The starting design is a nanobody (VHH) with no reliably predicted position on its target, the DNA-directed RNA polymerase specialized sigma subunit, sigma24-like protein. Every structure and binding outcome here is computed, and none comes from an assay.

Target sequence: MSLETEFLQQIEKHKGVIFKISKMYMDNKNDQEDLFQEIIYQAWKSYPSFQGKSLFSTWLYRVALNTSIVFLRSDKKKINTSDIELSTINKRVENNDVEQQQLELMYKAIQKLGAIDKALIFYYLEDYSGKEIAAQMGITEVNVRVKLTRAKQKLKTLINELITQQ

Starting nanobody: EVQLVESGGGLVQPGGSLTLSCAASGSFFRYYSIAWYRQAPGKKRELVAEILTSESTIYMDSVKGRFTISRDNAKNSVYLQMNSLRAEDTAVYYCAADFEIDPSDEIYHWGQGTLVTVSS

A model of the two together, with the target as the first chain:
Amino acid sequence: MSLETEFLQQIEKHKGVIFKISKMYMDNKNDQEDLFQEIIYQAWKSYPSFQGKSLFSTWLYRVALNTSIVFLRSDKKKINTSDIELSTINKRVENNDVEQQQLELMYKAIQKLGAIDKALIFYYLEDYSGKEIAAQMGITEVNVRVKLTRAKQKLKTLINELITQQ
Amino acid sequence: EVQLVESGGGLVQPGGSLTLSCAASGSFFRYYSIAWYRQAPGKKRELVAEILTSESTIYMDSVKGRFTISRDNAKNSVYLQMNSLRAEDTAVYYCAADFEIDPSDEIYHWGQGTLVTVSS
Repeated sequence: MSLETEFLQQIEKHKGVIFKISKMYMDNKNDQEDLFQEIIYQAWKSYPSFQGKSLFSTWLYRVALNTSIVFLRSDKKKINTSDIELSTINKRVENNDVEQQQLELMYKAIQKLGAIDKALIFYYLEDYSGKEIAAQMGITEVNVRVKLTRAKQKLKTLINELITQQ
Repeated sequence: EVQLVESGGGLVQPGGSLTLSCAASGSFFRYYSIAWYRQAPGKKRELVAEILTSESTIYMDSVKGRFTISRDNAKNSVYLQMNSLRAEDTAVYYCAADFEIDPSDEIYHWGQGTLVTVSS
């Protein structure tokens, strides 16, 4: 099996999670699609170096989150007027699904977090242990515990503010 | 490494206003979230307000509507506008920075603090 064919088969299994990461880091569909493509490109570029010492998903999530952090720092993000455009679109959900509205508020709140807090929240939502998160991010378990606790508190506050403002 | 210097503390009457400033030195200021904490005598430090790298703001309930946090990345500075001050706002106010783009082991970088006294 060629290296390219093997990679594409693995990406196909995980592209839903890559899109989830893109949505956490970008607040509009065009930027989300751009980030999605950049993640695939960076993962492909790095794939020959993947030694199989971890699960493909664990390696891929590290590549995806690192790519997203770099991507978020671009000047393109600073000039984006996304709150105006996205809030207008999201106000008129025809089906009035409460679960979908709650999920959208969660993503809006996550999008306001700093880049490291986004990564901590991602691993937490994927049920990674504090030990696993520490290994993935290259920090201590104590640091993970402190930062993740604070990130969850910030997220709760931001969600509540979005509810109140709407 | 970032270094933080607070200023603008002082004595003010109840109902008065003060503006605290936090000047940061070092590189990459725009990648730090900046928070104001305060510590009254005999109490633990508590978060007052925070401005994230996204420029979203977070306030403790008791200061919401009275305090406004803002940042000026061109001047490497964060400001806390404190209005309608009360006696219970008396504390040493600390500026704290968290580097939001590198998973370092450092949790916060702290300034030395500036004293705010609200008294008639």

Residues are numbered sequentially along each chain, not by an antibody scheme. Each variant alters one of the nanobody's binding loops (CDR1, CDR2 or CDR3) in the current lead, and its substitution is carried forward only if it ranks higher.

## Variant 1

Problem: How does Glu100Trp, which puts a large aromatic ring in CDR3, compare with the starting design?

Solution: It ranks lower. The loop trades a negative charge for bulk, but neither design has a dependable pose, so contacts cannot say which change matters.

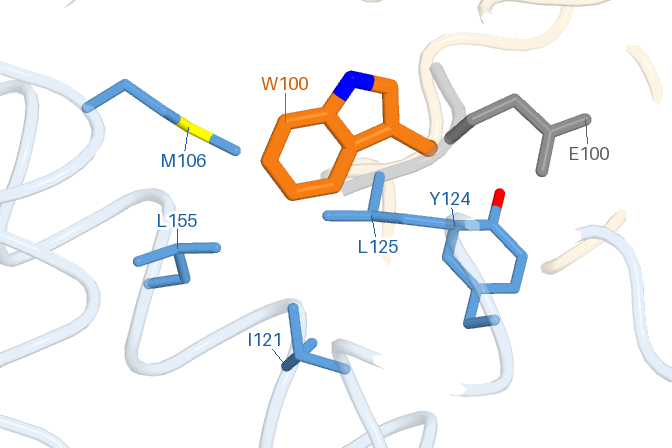
Glu100Trp, with the old binder overlaid on the new pose, shows the old side chain in gray, the new in orange, and target Met106, Ile121, Tyr124, Leu125 and Leu155 in blue. Throughout, dashed lines are the polar contacts of just the one model drawn; the text goes by what most predictions agree on, which may be fewer bonds.

## Variant 2

Problem: What does Glu50His do at the start of CDR2?

Solution: The variant ranks lower. A mostly neutral ring replaces the acid, and the nanobody's placement remains uncertain.

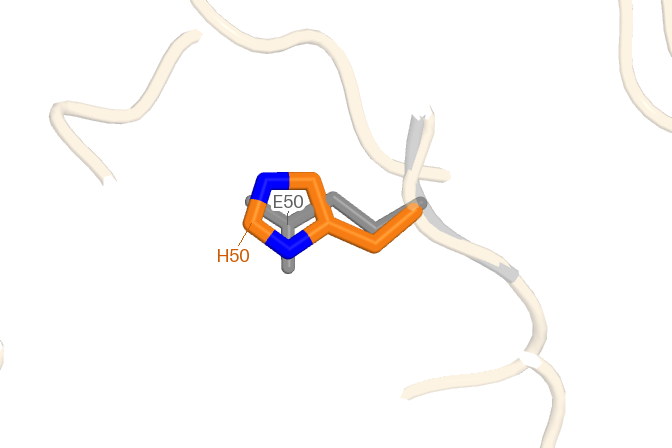
Glu50His is shown with the old binder overlaid on the new pose and no target residue near enough to draw.

## Variant 3

Problem: How does reversing a CDR3 charge with Asp98Lys fare?

Solution: This design ranks lower. A short acid becomes a long, positive side chain, with no trustworthy interface to explain the drop.

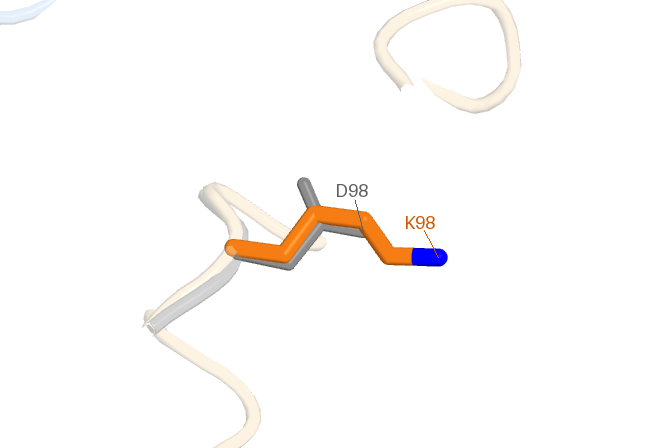
Asp98Lys appears with the old binder superimposed on the new pose and no target residue in drawing range.

## Variant 4

Problem: Glu50Asp keeps the CDR2 charge but shortens the side chain by one carbon. What follows?

Solution: It ranks lower. Charge alone seems insufficient here, and reach may matter, although neither pose is certain enough to confirm this.

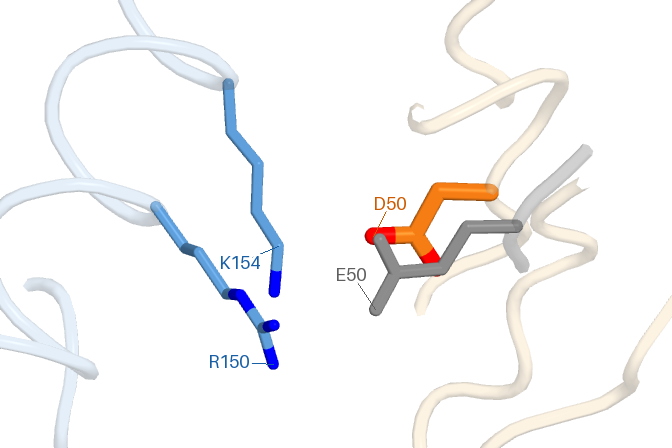
Glu50Asp is shown with target Arg150 and Lys154.

## Variant 5

Problem: Where does Arg30Phe, in CDR1, place the design?

Solution: Lower than the current lead. A flexible, positive side chain gives way to a hydrophobic ring, and the binding geometry stays unresolved.

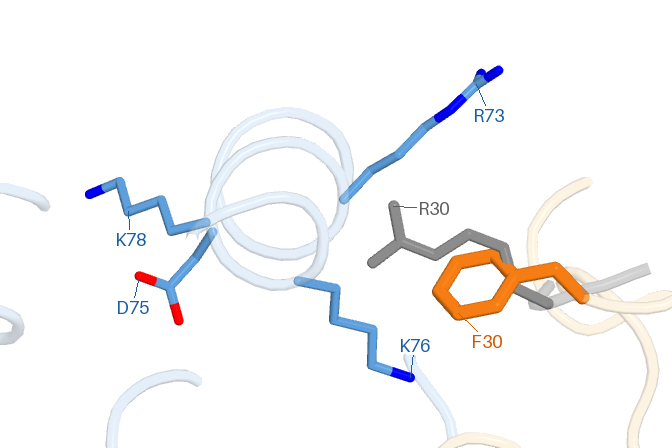
Arg30Phe appears with target Arg73, Asp75, Lys76 and Lys78.

## Variant 6

Problem: What happens when Glu50Arg makes this CDR2 position positive?

Solution: The result ranks lower, again without a settled pose. Histidine, aspartate and arginine all trail glutamate, suggesting that both its length and its negative charge are useful.

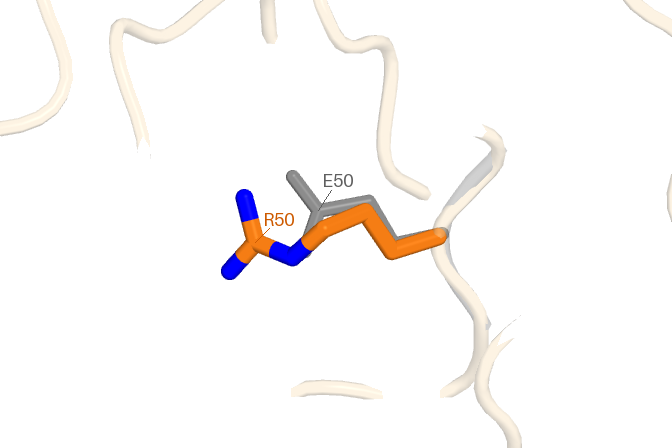
Glu50Arg is drawn with the old binder laid over the new pose and no target residue close by.

## Variant 7

Problem: How does Ser56Met, in CDR2, compare?

Solution: It ranks lower. Methionine is longer and greasier than serine and may need more room, but no reliable contacts are available to test that idea.

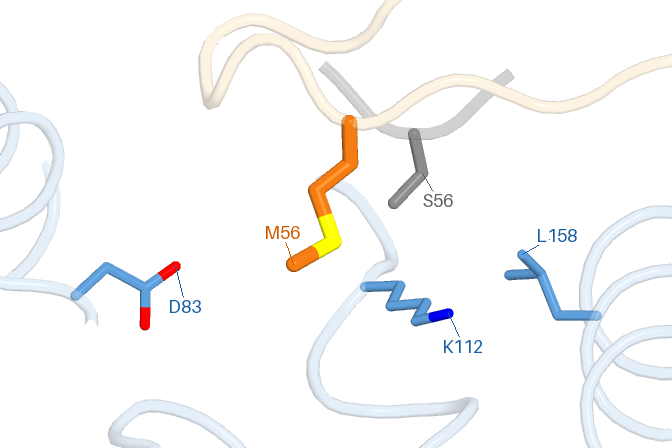
Ser56Met is shown with target Asp83, Lys112 and Leu158.

## Variant 8

Problem: What is the effect of Thr53Leu in CDR2?

Solution: Leucine ranks lower. It removes a hydroxyl and adds hydrophobic bulk, though with both placements in doubt the cause stays open.

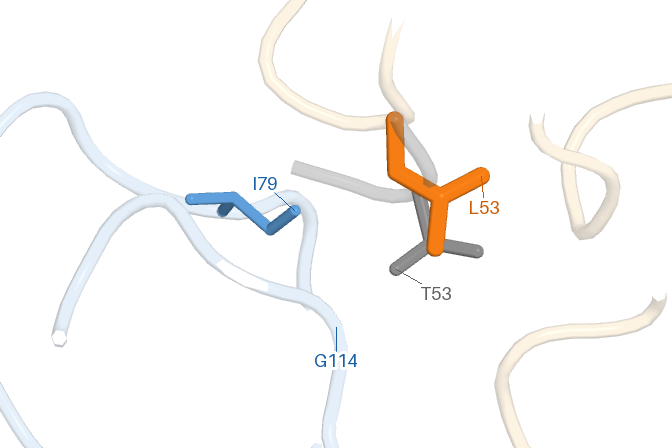
Thr53Leu appears with target Ile79 and Gly114.

## Variant 9

Problem: Asp98Gln puts a neutral amide in CDR3. How does it rank?

Solution: Lower, and still without a dependable pose. Lysine and glutamine both lengthen the side chain and remove its negative charge, so either change could explain the preference for aspartate.

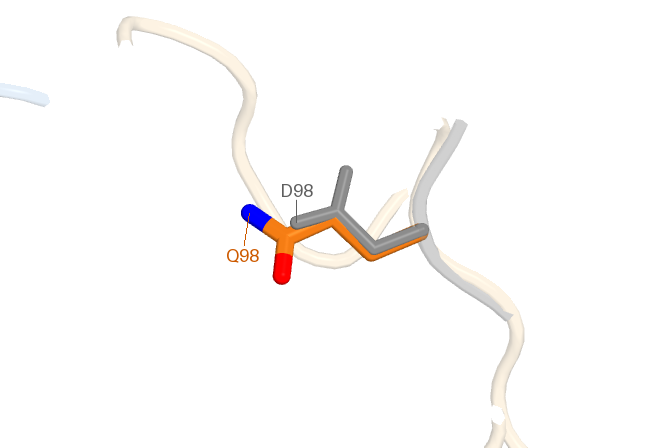
Asp98Gln is shown with the old binder overlaid on the new pose and no target residue within range.

## Variant 10

Problem: What comes of adding an acid to CDR2 with Ser56Glu?

Solution: The variant ranks lower, and its placement is unclear. Glutamate and methionine differ in polarity but are both larger than serine, which hints at a size limit.

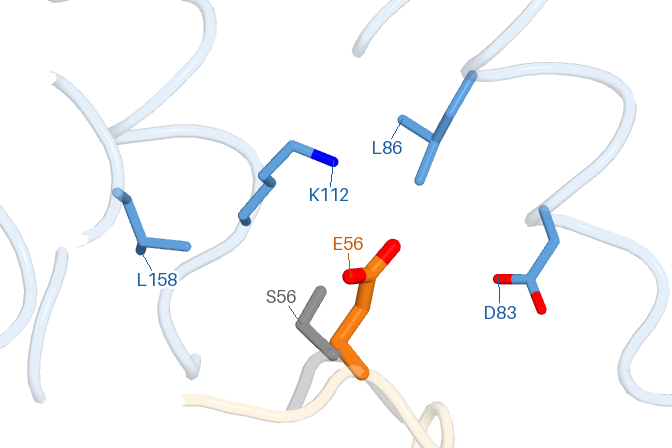
Ser56Glu is drawn with target Asp83, Leu86, Lys112 and Leu158.

## Variant 11

Problem: How does Ser54Asn, exchanging a CDR2 hydroxyl for a larger amide, fare?

Solution: It ranks lower, leaving the starting design as the current lead. Both residues can form hydrogen bonds, and the uncertain poses offer no explanation.

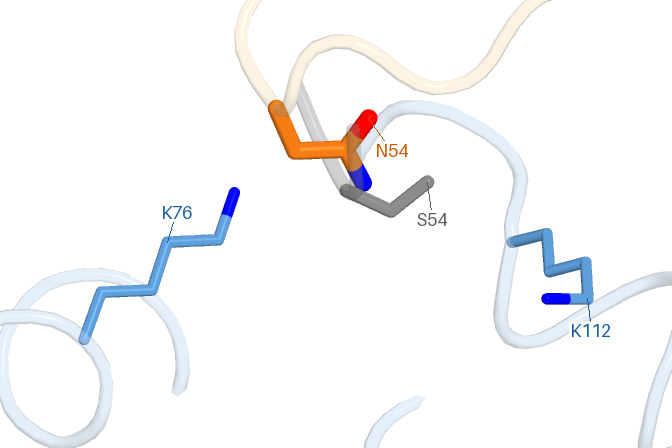
Ser54Asn appears with target Lys76 and Lys112.

## Variant 12

Problem: What does Ser56Ala, which removes a hydroxyl from CDR2, do?

Solution: It ranks far higher and becomes the current lead. Where the serine design has no settled position, this one adopts a well-defined predicted pose, with Ala56 resting against target Lys112.

A methyl group can sit against the hydrocarbon stretch of a lysine, whereas a hydroxyl is costly to bury without a hydrogen-bond partner. Together with the methionine and glutamate results, this suggests a site suited to something both small and nonpolar.

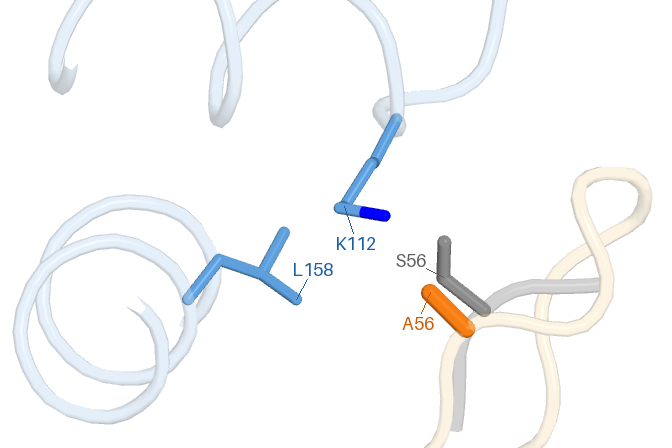
Ser56Ala is shown with target Lys112 and Leu158.

## Variant 13

Problem: How does Asp102Ile, in CDR3, compare with the current lead?

Solution: It ranks far lower. Asp102 only grazes target Ile116, yet with isoleucine the nanobody loses its defined pose. So slight a contact does not explain so large a drop. Aspartate may instead support the loop's shape or suit a position exposed to water.

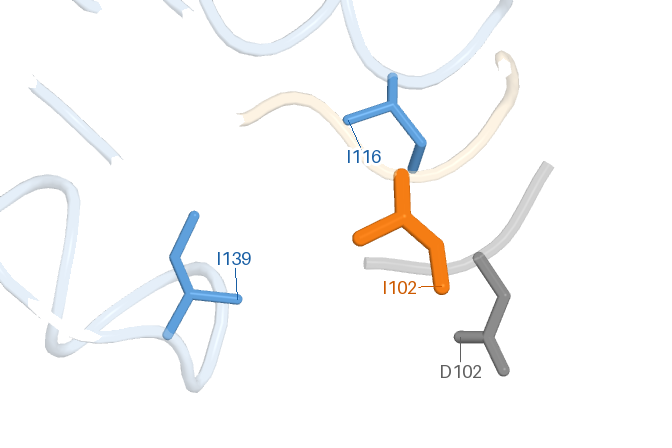
Asp102Ile, with the variant overlaid on the earlier design's pose, appears with target Ile116 and Ile139.

## Variant 14

Problem: What happens when Ile101Tyr brings an aromatic ring to CDR3?

Solution: The design ranks higher, and Tyr101 joins Ala56 in the current lead. Isoleucine only brushes target Ile69, Arg73, Ala115 and Ile116. Tyrosine packs against Ile69, Leu72, Arg73 and Ala115, all in target helices.

Its longer, flat side chain plausibly covers this largely nonpolar patch better, and aromatic rings also pair well with arginine. A salt bridge between binder Asp98 and target Lys147 is lost, but the added packing appears to outweigh it.

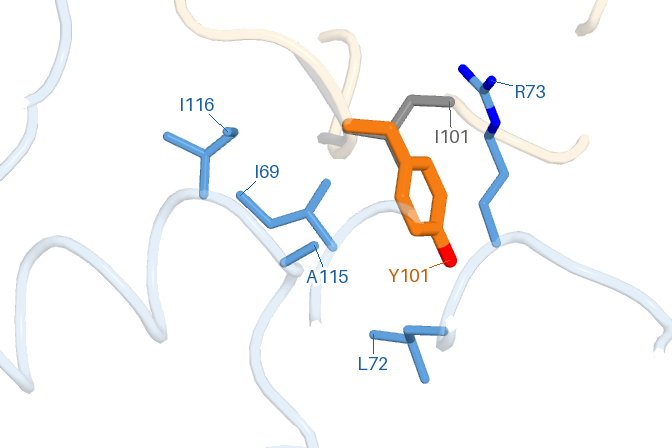
Ile101Tyr is shown with target Ile69, Leu72, Arg73, Ala115 and Ile116.

## Variant 15

Problem: Ala56Leu enlarges a nonpolar CDR2 side chain. Where does it rank?

Solution: Far lower, so alanine stays. Ala56 fits against target Lys112, while the leucine variant can no longer be placed reliably. Hydrophobicity alone is evidently insufficient, and crowding would account for leucine, methionine and glutamate alike.

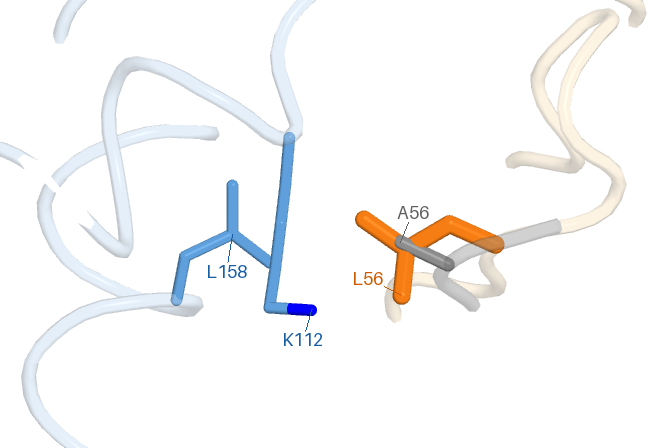
Ala56Leu appears with target Lys112 and Leu158.

## Variant 16

Problem: What does Thr57Val, swapping a hydroxyl for a methyl in CDR2, change?

Solution: The ranking is about level, and the current lead keeps threonine. Both side chains make only glancing contact with target Leu158 and Glu161. They have similar shapes, and the hydroxyl seems to matter little at this fringe of the interface.

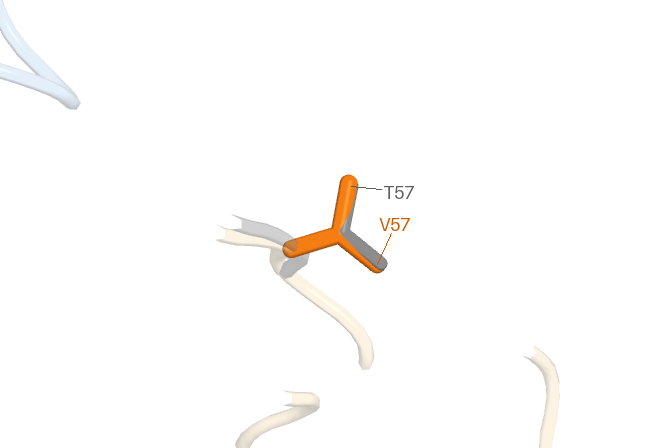
Thr57Val is shown with no target residue near enough to draw.

## Variant 17

Problem: How does Pro103Ala, which removes a backbone constraint from CDR3, fare?

Solution: It ranks higher and is carried forward. Alanine lies against target Ile116 and Ile139, just as proline does. The gain in contacts comes nearby, where binder Asp105 now packs against target Thr140 and forms a hydrogen bond with it. Removing the proline ring may let the loop adjust to reach this partner while keeping its hydrophobic contacts.

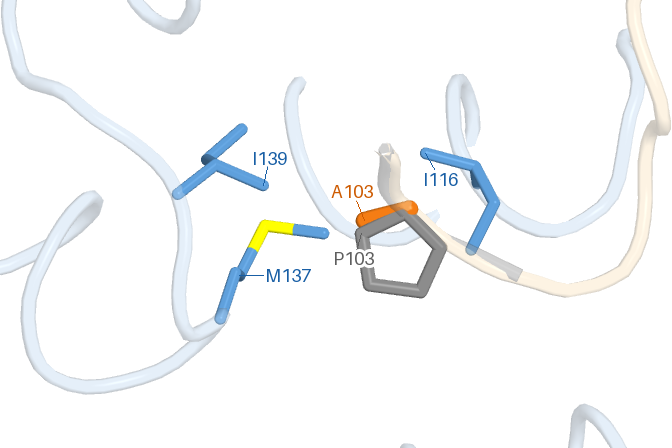
Pro103Ala is drawn with target Ile116, Met137 and Ile139.

## Variant 18

Problem: What is the effect of Asp102Tyr in CDR3?

Solution: Tyrosine ranks lower, and aspartate stays. Despite its size, the ring only skims target Ile116, as the acid does. Isoleucine also trails aspartate here, so a small, charged residue may suit the loop for reasons that target contacts do not reveal.

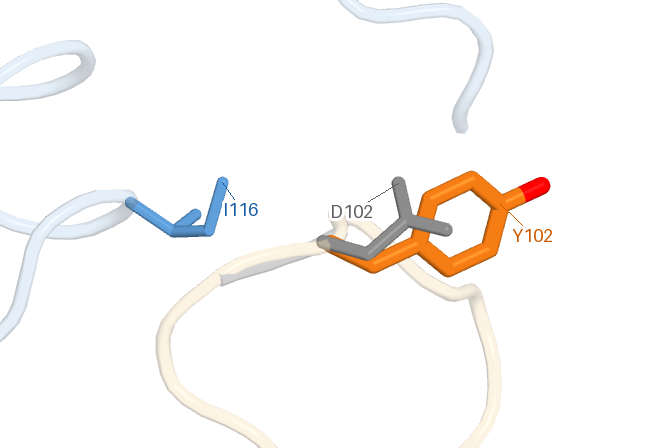
Asp102Tyr appears with target Ile116.

## The resulting design

The best design overall is Ser56Ala + Ile101Tyr + Pro103Ala, which ranks far higher than the start and has a confidently predicted interface.

Final nanobody: EVQLVESGGGLVQPGGSLTLSCAASGSFFRYYSIAWYRQAPGKKRELVAEILTSEATIYMDSVKGRFTISRDNAKNSVYLQMNSLRAEDTAVYYCAADFEYDASDEIYHWGQGTLVTVSS

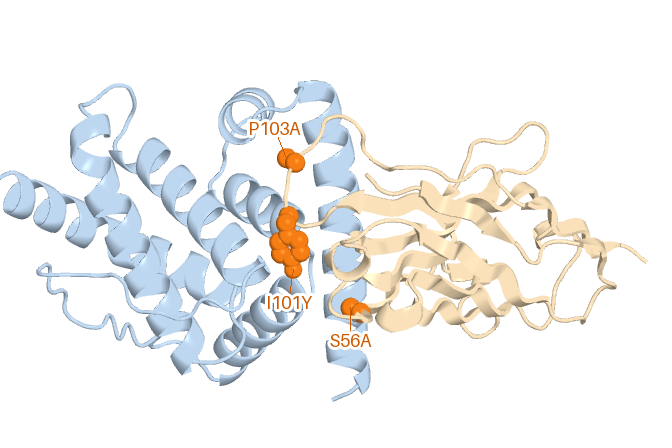
The whole complex shows the target in pale blue and the binder in pale orange, with the side chains from Ser56Ala + Ile101Tyr + Pro103Ala as orange spheres.

## What this target wants

The predictions favor a CDR3 that combines nonpolar packing with hydrogen bonds. An aromatic residue at binder position 101 covers target Ile69, Leu72, Arg73 and Ala115, with CDR1's Tyr31 also meeting Arg73. A small nonpolar residue at 103 fits against target Ile116 and Ile139, and binder Ile107 lies on target Asn143 and Val146. Binder Asp105 supplies hydrogen bonds to target Thr140 and Asn143. Loop shape probably matters too, since the backbone of binder Glu100 bonds to that of target Ala115 and Ile116, and the backbone of binder Ser104 bonds to target Lys147.

In CDR2, the clearest predicted preference is for a tiny nonpolar side chain at 56, against target Lys112, whose backbone also takes a hydrogen bond from binder Ser54. A long acid is favored at 50, where glutamate forms a salt bridge with target Lys154. Binder Ile58 adds packing against that lysine and target Thr157.

The rankings argue against bulk at binder position 56, proline at 103, and replacing the acids at 50, 98, 100 and 102. They also disfavor Arg30Phe, Thr53Leu and Ser54Asn, although these, like the substitutions at 50, 98 and 100, are compared only in designs with uncertain poses. Added bulk is favored only at 101, where the larger side chain finds a target surface to cover.